# A nanobody against a phage glutaredoxin

An isoleucine on one helix of the target, a glutaredoxin from an unclassified Caudoviricetes phage, meets a cluster of side chains from the starting nanobody. Every structure and binding effect described here is a computed prediction, and none has been measured.

Target: MKGNIRIYGIENIATELAHALCDMAGVTPVKLLLNEHFKEETAIAIVDANYHETGYPIIFCGSKYLGGVDELRELLKNKC

Starting nanobody: QVQLQESGGGLVQAGGSLRLSCAASGYPGDIDIMGWYRQAPGKEREFVAAISSKEFTYYADSVKGRFTISRDNAKNTVYLQMNSLKPEDTAVYYCAAAGSSHTYPQYWGQGTQVTVSS

This is the structural model for those sequences.
């Protein structure tokens, strides 16, 4: 893992899991919350730039779009 | 209109088992994460378990080894098998579902009471 984990989230079960997975792995992500750190227009732009409609959380490793909670789990498990 | 319908709660003695179900209907798109929270009186709501559409499972430490989450994607239904129940498991259990689209928020059930007597 060469870049910082960046999580664009909302108050939902999936975002909480992403935060918890990072905590358990000893990784400190950049935690961004809708209407606190970014607006819906930003989320739409990210989704458009990185392919398709995706739910929250939207997760990056550096500049690489990772996906959601399952992809983060796999990244943290491998500790690239 | 979106509905999450919980069932399977009730009263059980310590050491017993219950199986909770939550069926989602009216969901406008794909459901990615389904899971359960619980809230005991005077306490904050806490995460219990979750399962993704790819069937990866996630558990709170307090329930690992005792609870098993599963899902039936064809029915948009999540199940929580609760074994070796303790009085500390007494709470209202809430189903939650998060979709695959950033335009749809998380949805919540109304909750089902689980009471574990000593």

Numbering is sequential along each chain, not by an antibody scheme. That isoleucine is target Ile13, contacted by binder Ile33, Tyr37, Phe47, Ala50 and Gln106. Binder CDR2 lies by target Leu17, Leu21 and Asp70, while CDR3 reaches target Glu40 and the loop around Gly55.

Each variant is compared with the parent sequence, the best design so far. Changed residues are always the binder's, and the residues they contact are the target's.

1. F56W+S100K. Phe56 in CDR2 rests against Asp70 and Arg73, and Ser100 in CDR3 forms a backbone hydrogen bond with Gly55. Predicted binding is about the same, so the parent stays. Trp56 additionally reaches Glu74, and Lys100 keeps the bond, which needs no particular side chain.

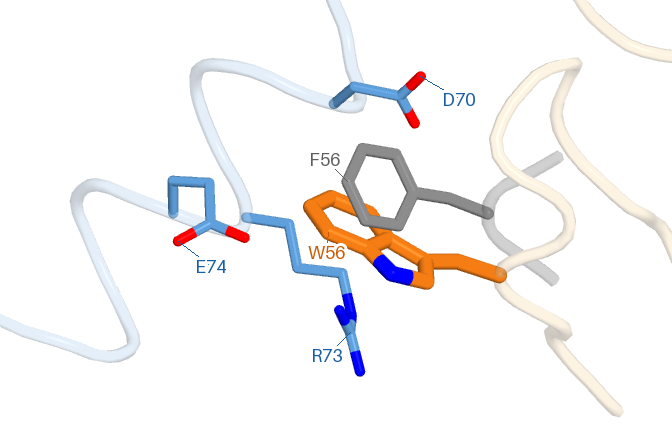
F56W beside target Asp70, Arg73 and Glu74, with the old side chain gray, the new one orange and target residues blue. Dashes in these pictures mark polar contacts in a single prediction; the text counts only contacts that most of the models share.

2. S101G. Ser101 in CDR3 only grazes Glu53, Thr54 and Gly55. The change is predicted to diminish binding and is dropped. The variant cannot be placed reliably. Such light contacts do not explain this, though glycine may loosen the loop in this parent.

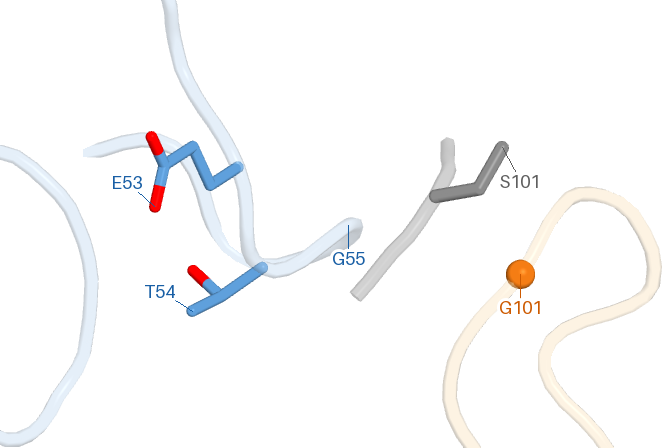
S101G with target Glu53, Thr54 and Gly55.

3. S52R. Ser52 in CDR2 hydrogen-bonds to Asp70. This variant is expected to be a much weaker binder and is discarded. No dependable binding position emerges. Arginine complements aspartate in charge, but is probably too long for the space serine occupies.

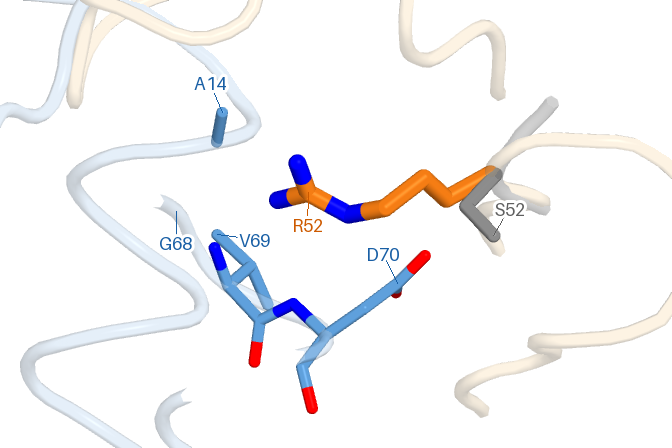
S52R overlaid on the parent's pose, with target Ala14, Gly68, Val69 and Asp70.

4. A98V. Ala98 in CDR3 brushes Asn12 and Ile13. Valine is predicted to boost binding and enters the parent sequence. It packs against Asn12, while binder Ser100 gains a backbone bond to Thr54 and binder Ile33 leaves Ile13. The branched side chain may fill a gap and steady the loop.

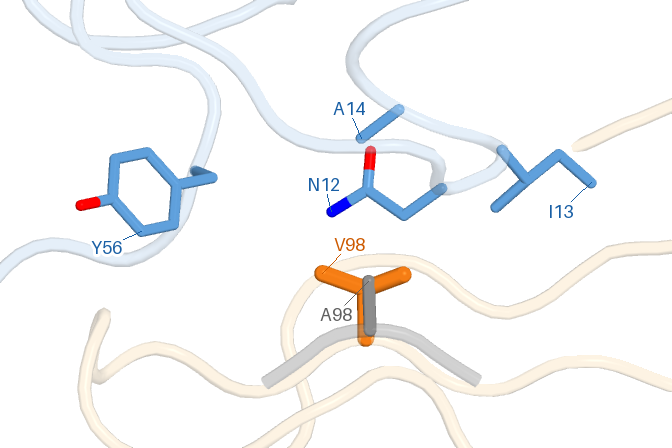
A98V with target Asn12, Ile13, Ala14 and Tyr56.

5. P105R. Pro105 in CDR3 has no lasting contact with the target. A weaker binder is expected, and proline stays. Arg105 finds no partner either, and binder His102 loses its hydrogen bond to Glu40. Proline's rigid ring may help position the loop from a distance.

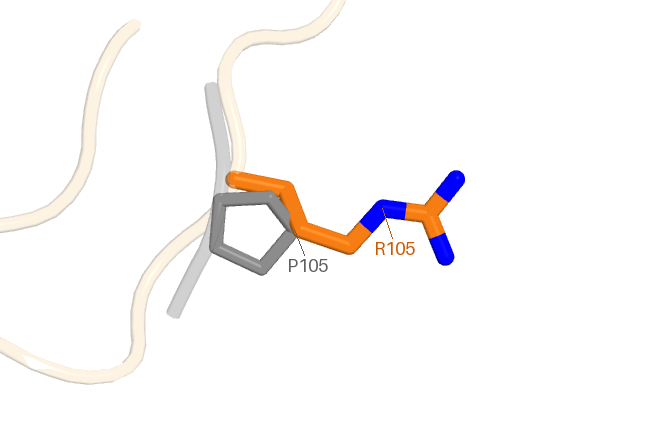
P105R, with no target residue near enough to draw.

6. S101G+H102R. Ser101 now lies against Glu53. His102 in CDR3 hydrogen-bonds to Glu40, contacts Ala43, Val47 and Tyr56, and pairs its backbone with Thr54. Together the changes are predicted to diminish binding and are set aside. Arg102 forms a salt bridge with Glu40 and touches Ile44, but the loop's backbone bonds to Thr54 disappear. Glycine alone was unfavorable earlier, so arginine need not be responsible.

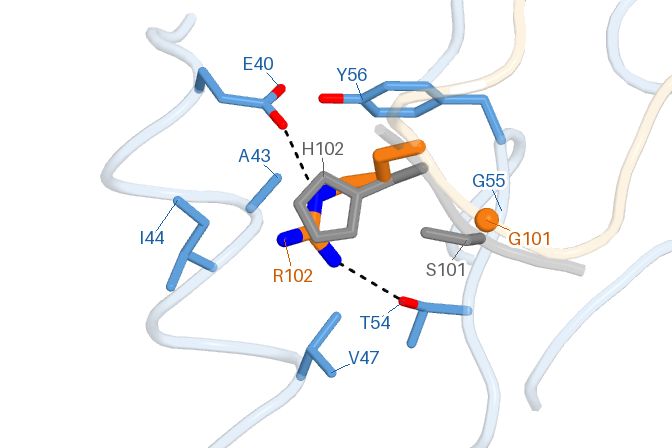
S101G+H102R with target Glu40, Ile44, Val47, Thr54 and Tyr56.

7. S52R+H102F. Ser52 bonds to Asp70, and His102 to Glu40 and Thr54. Expected binding is far weaker, and the parent is unchanged. The model offers no trustworthy arrangement of the complex. S52R did this alone, so phenylalanine's effect cannot be judged.

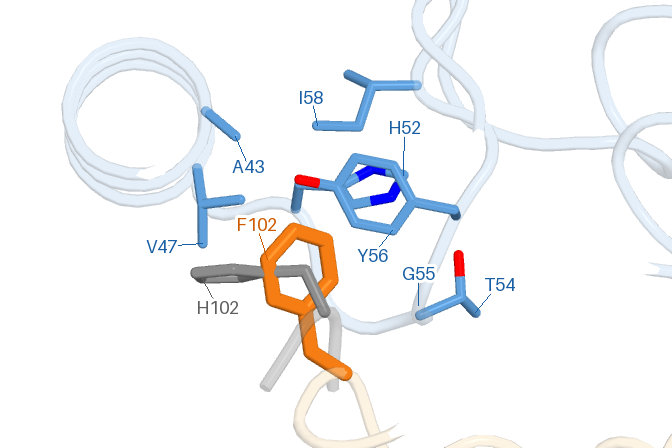
H102F with target Ala43, Val47, His52, Thr54 and Tyr56.

8. Y58W. Tyr58 in CDR2 contacts Leu17, Leu21, Val69 and Arg73, and hydrogen-bonds to Asp70. Tryptophan is predicted to diminish binding and is not kept. It retains the hydrophobic partners but loses Asp70 and Arg73, while binder Asp32 approaches the like-charged Asp70. The larger ring may disturb how the nanobody sits.

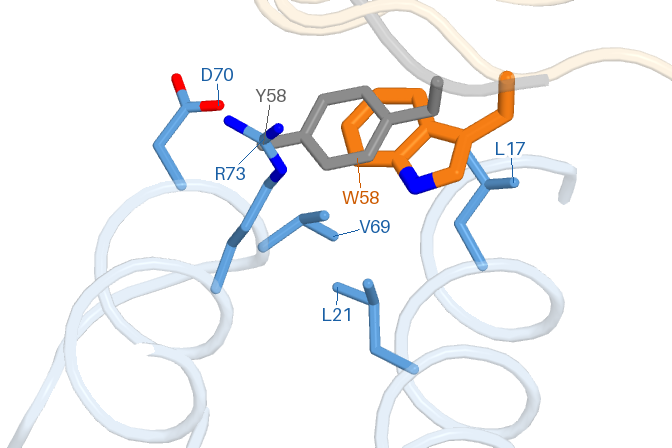
Y58W with target Leu17, Leu21, Val69, Asp70 and Arg73.

9. I33V+H102R. Ile33 in CDR1 touches Ala14, and His102 holds Glu40 and the Thr54 loop. The pair is expected to make a stronger binder, and both changes are carried forward. Val33 contacts Ile13, Ala14 and Leu17, whereas Arg102 only skims Glu40, Ile44 and Thr54. Binder Ser53 gains a hydrogen bond to Asp70. A smaller residue at 33 may let the helix settle closer, but neither change is tested alone.

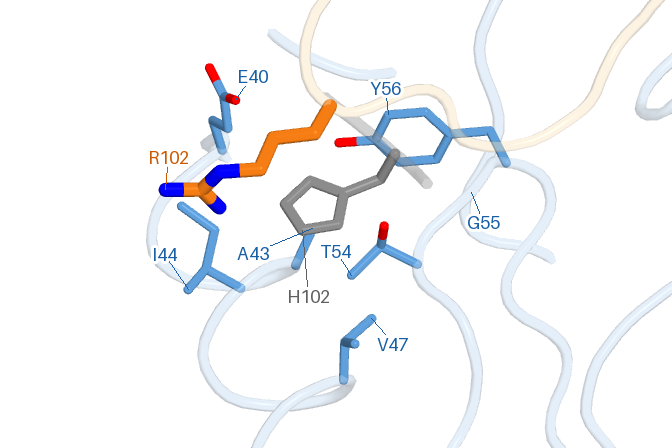
H102R with target Glu40, Ile44, Thr54 and Tyr56.

10. Y58A. In the new parent, Tyr58 lies on Leu17, Ala20 and Met24, without its bond to Asp70. Alanine is predicted to boost binding and is adopted. It keeps only Ala20, but binder Ala50 reaches Leu17, binder Phe47 reaches Glu16, and binder Tyr37 bonds to the Ile13 backbone. Less bulk here probably lets the neighbors fit better, consistent with the tryptophan result.

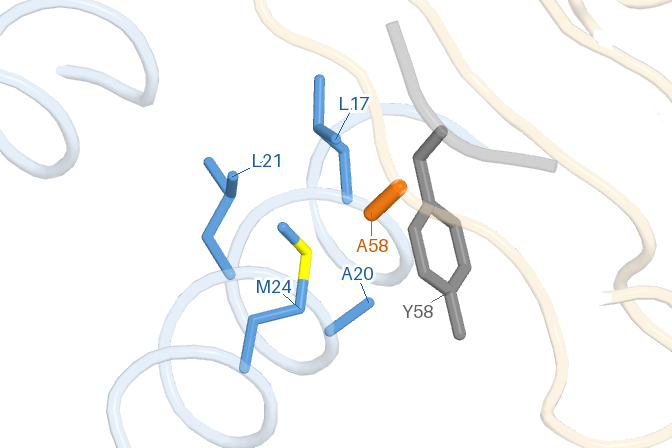
Y58A with target Leu17, Ala20, Leu21 and Met24.

11. V33F+K54R. Val33 contacts Ile13, Ala14 and Leu17, and Lys54 in CDR2 leans on Asp70. The variant is expected to be a weaker binder, so neither change is retained. Phe33 trades Ile13 for Val69. Arg54 forms a salt bridge with Asp70, but binder Ser52 loses its bond there. Crowding by the ring is plausible, although either change could be responsible.

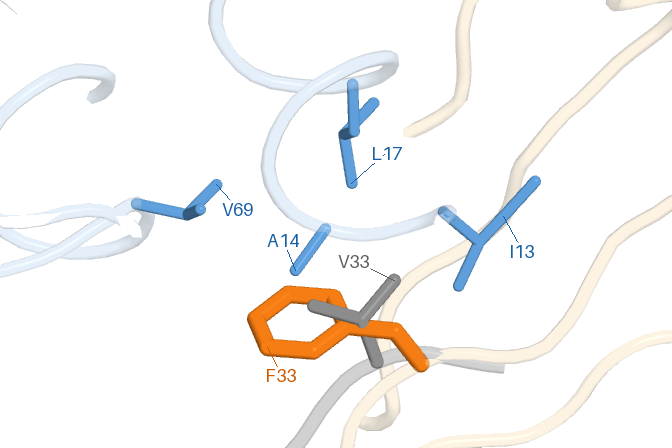
V33F with target Ile13, Ala14, Leu17 and Val69.

12. S101G. Ser101 lightly touches Glu53, Thr54 and Gly55 in this parent. Predicted binding holds roughly level, and serine stays. Gly101 remains peripheral, while the binder loses Ser100's bond to Gly55 and a salt bridge that Arg102 now makes with Glu40. The cost of glycine seems to depend on the surrounding sequence.

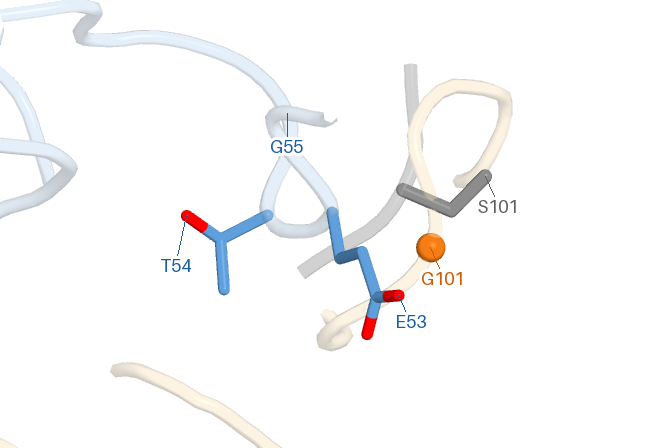
S101G beside target Glu53, Thr54 and Gly55.

13. K54G. Lys54 rests against Asp70. Little change in binding is expected, and the parent stands. Gly54 has no stable contact and binder Ser52 loses its bond to Asp70, but binder Phe56 gains Leu17, Leu21 and Val69. That packing may offset the losses.

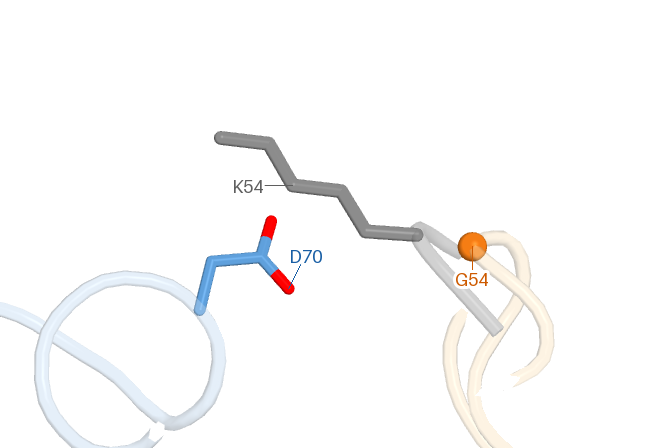
K54G with target Asp70.

14. Y104G. Tyr104 in CDR3 makes no persistent target contact. Removing the ring leaves predicted binding essentially unchanged, and the change is not adopted. Glycine makes no contact either, suggesting that this position lies outside the interface.

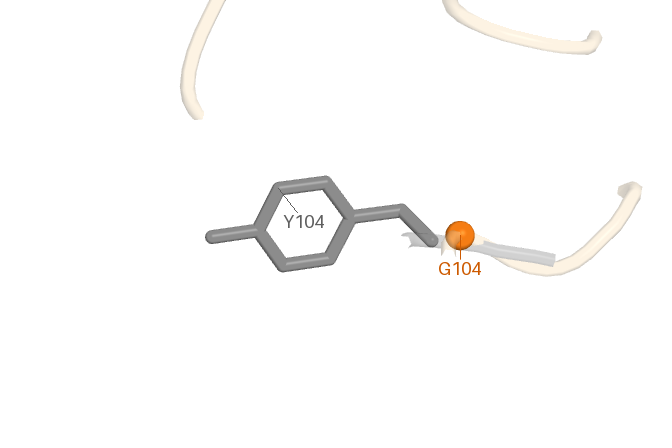
Y104G, with no target residue within drawing range.

15. F56L+R102K. Phe56 contacts Asp70 and Arg73. Arg102 forms a salt bridge with Glu40 and lies against Ile44, Gly55 and Tyr56. The variant is expected to bind about as well as the parent, which remains. Leu56 contacts Leu21, Val69 and Arg73, Lys102 loses the bridge, and binder Lys54 gains one with Asp70. Gains and losses may cancel.

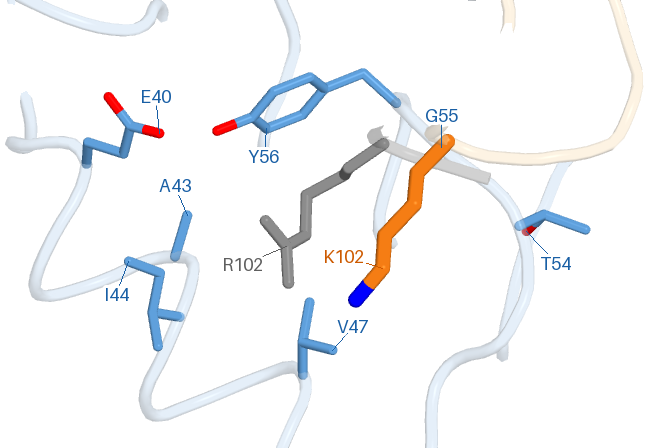
R102K with target Glu40, Ile44, Gly55 and Tyr56.

16. T103D. Thr103 in CDR3 has no regular partner on the target. The predicted effect on binding is neutral, so threonine stays. Asp103 also finds no partner. Binder Arg102 loses its bridge to Glu40, which suggests that this bridge is dispensable.

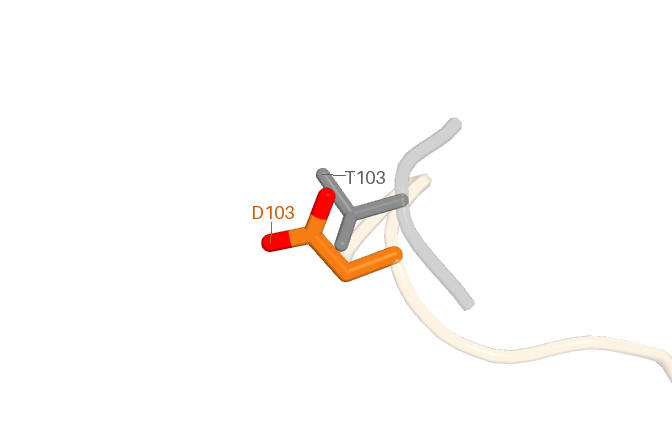
T103D, with no target residue close enough to show.

17. F56V+T57A. In CDR2, Phe56 contacts Asp70 and Arg73, while Thr57 grazes Leu17, Leu21 and Met24. These changes are predicted to boost binding, and both are kept. Val56 adds Leu21 to the earlier partners, and Ala57 remains marginal. Compact residues may suit this helical surface, but the credit cannot be divided.

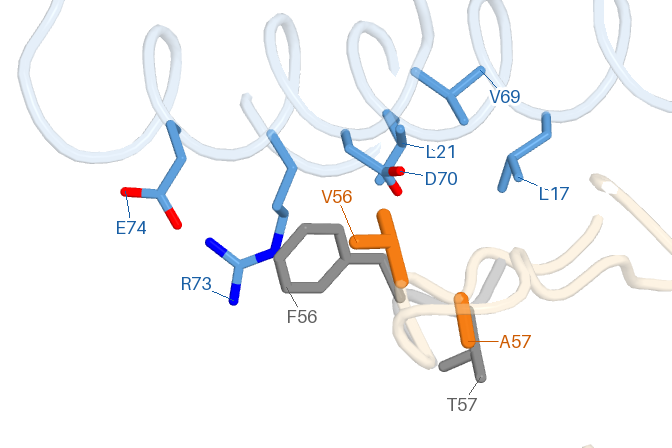
F56V+T57A with target Leu17, Leu21, Val69, Asp70 and Arg73.

The best design carries I33V+F56V+T57A+Y58A+A98V+H102R. It is expected to be a much stronger binder than the starting nanobody, and its interface is modelled with confidence.

Final nanobody: QVQLQESGGGLVQAGGSLRLSCAASGYPGDIDVMGWYRQAPGKEREFVAAISSKEVAAYADSVKGRFTISRDNAKNTVYLQMNSLKPEDTAVYYCAAVGSSRTYPQYWGQGTQVTVSS

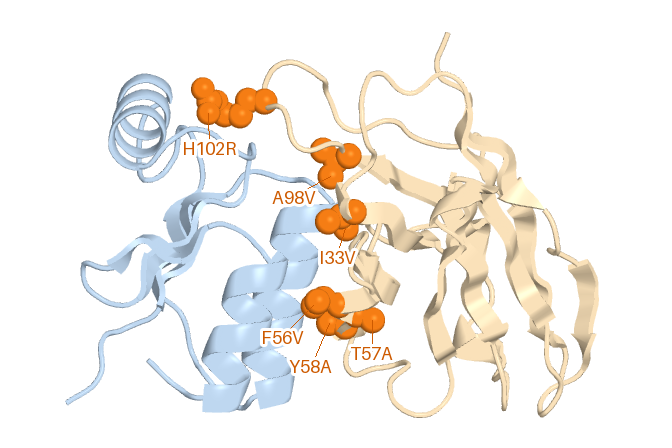
The final complex, with the target pale blue, the binder pale orange and side chains that differ from the start as orange spheres.

Against this target, the predictions favor compact hydrophobic side chains along the helix bearing Ile13, Leu17, Ala20 and Leu21. Binder Val33, Tyr37, Phe47, Ala50, Ala96, Val98 and Gln106 surround target Ile13, and binder Val56 and Ala58 cover target Leu21. The cases for valine at 98 and alanine at 58 are clearest, since each is tested alone.

At the polar edges, the favored design has a small hydrogen-bonding residue at binder 52 for target Asp70, a backbone bond from binder 100 to target Gly55, and arginine at binder 102 near target Glu40. Binder positions 54, 103 and 104 appear tolerant, and a new salt bridge does not guarantee a predicted gain. The predictions argue against arginine at binder 52, tryptophan at 58, V33F+K54R together, and replacing Pro105 with arginine. Glycine at binder 101 is neutral at best.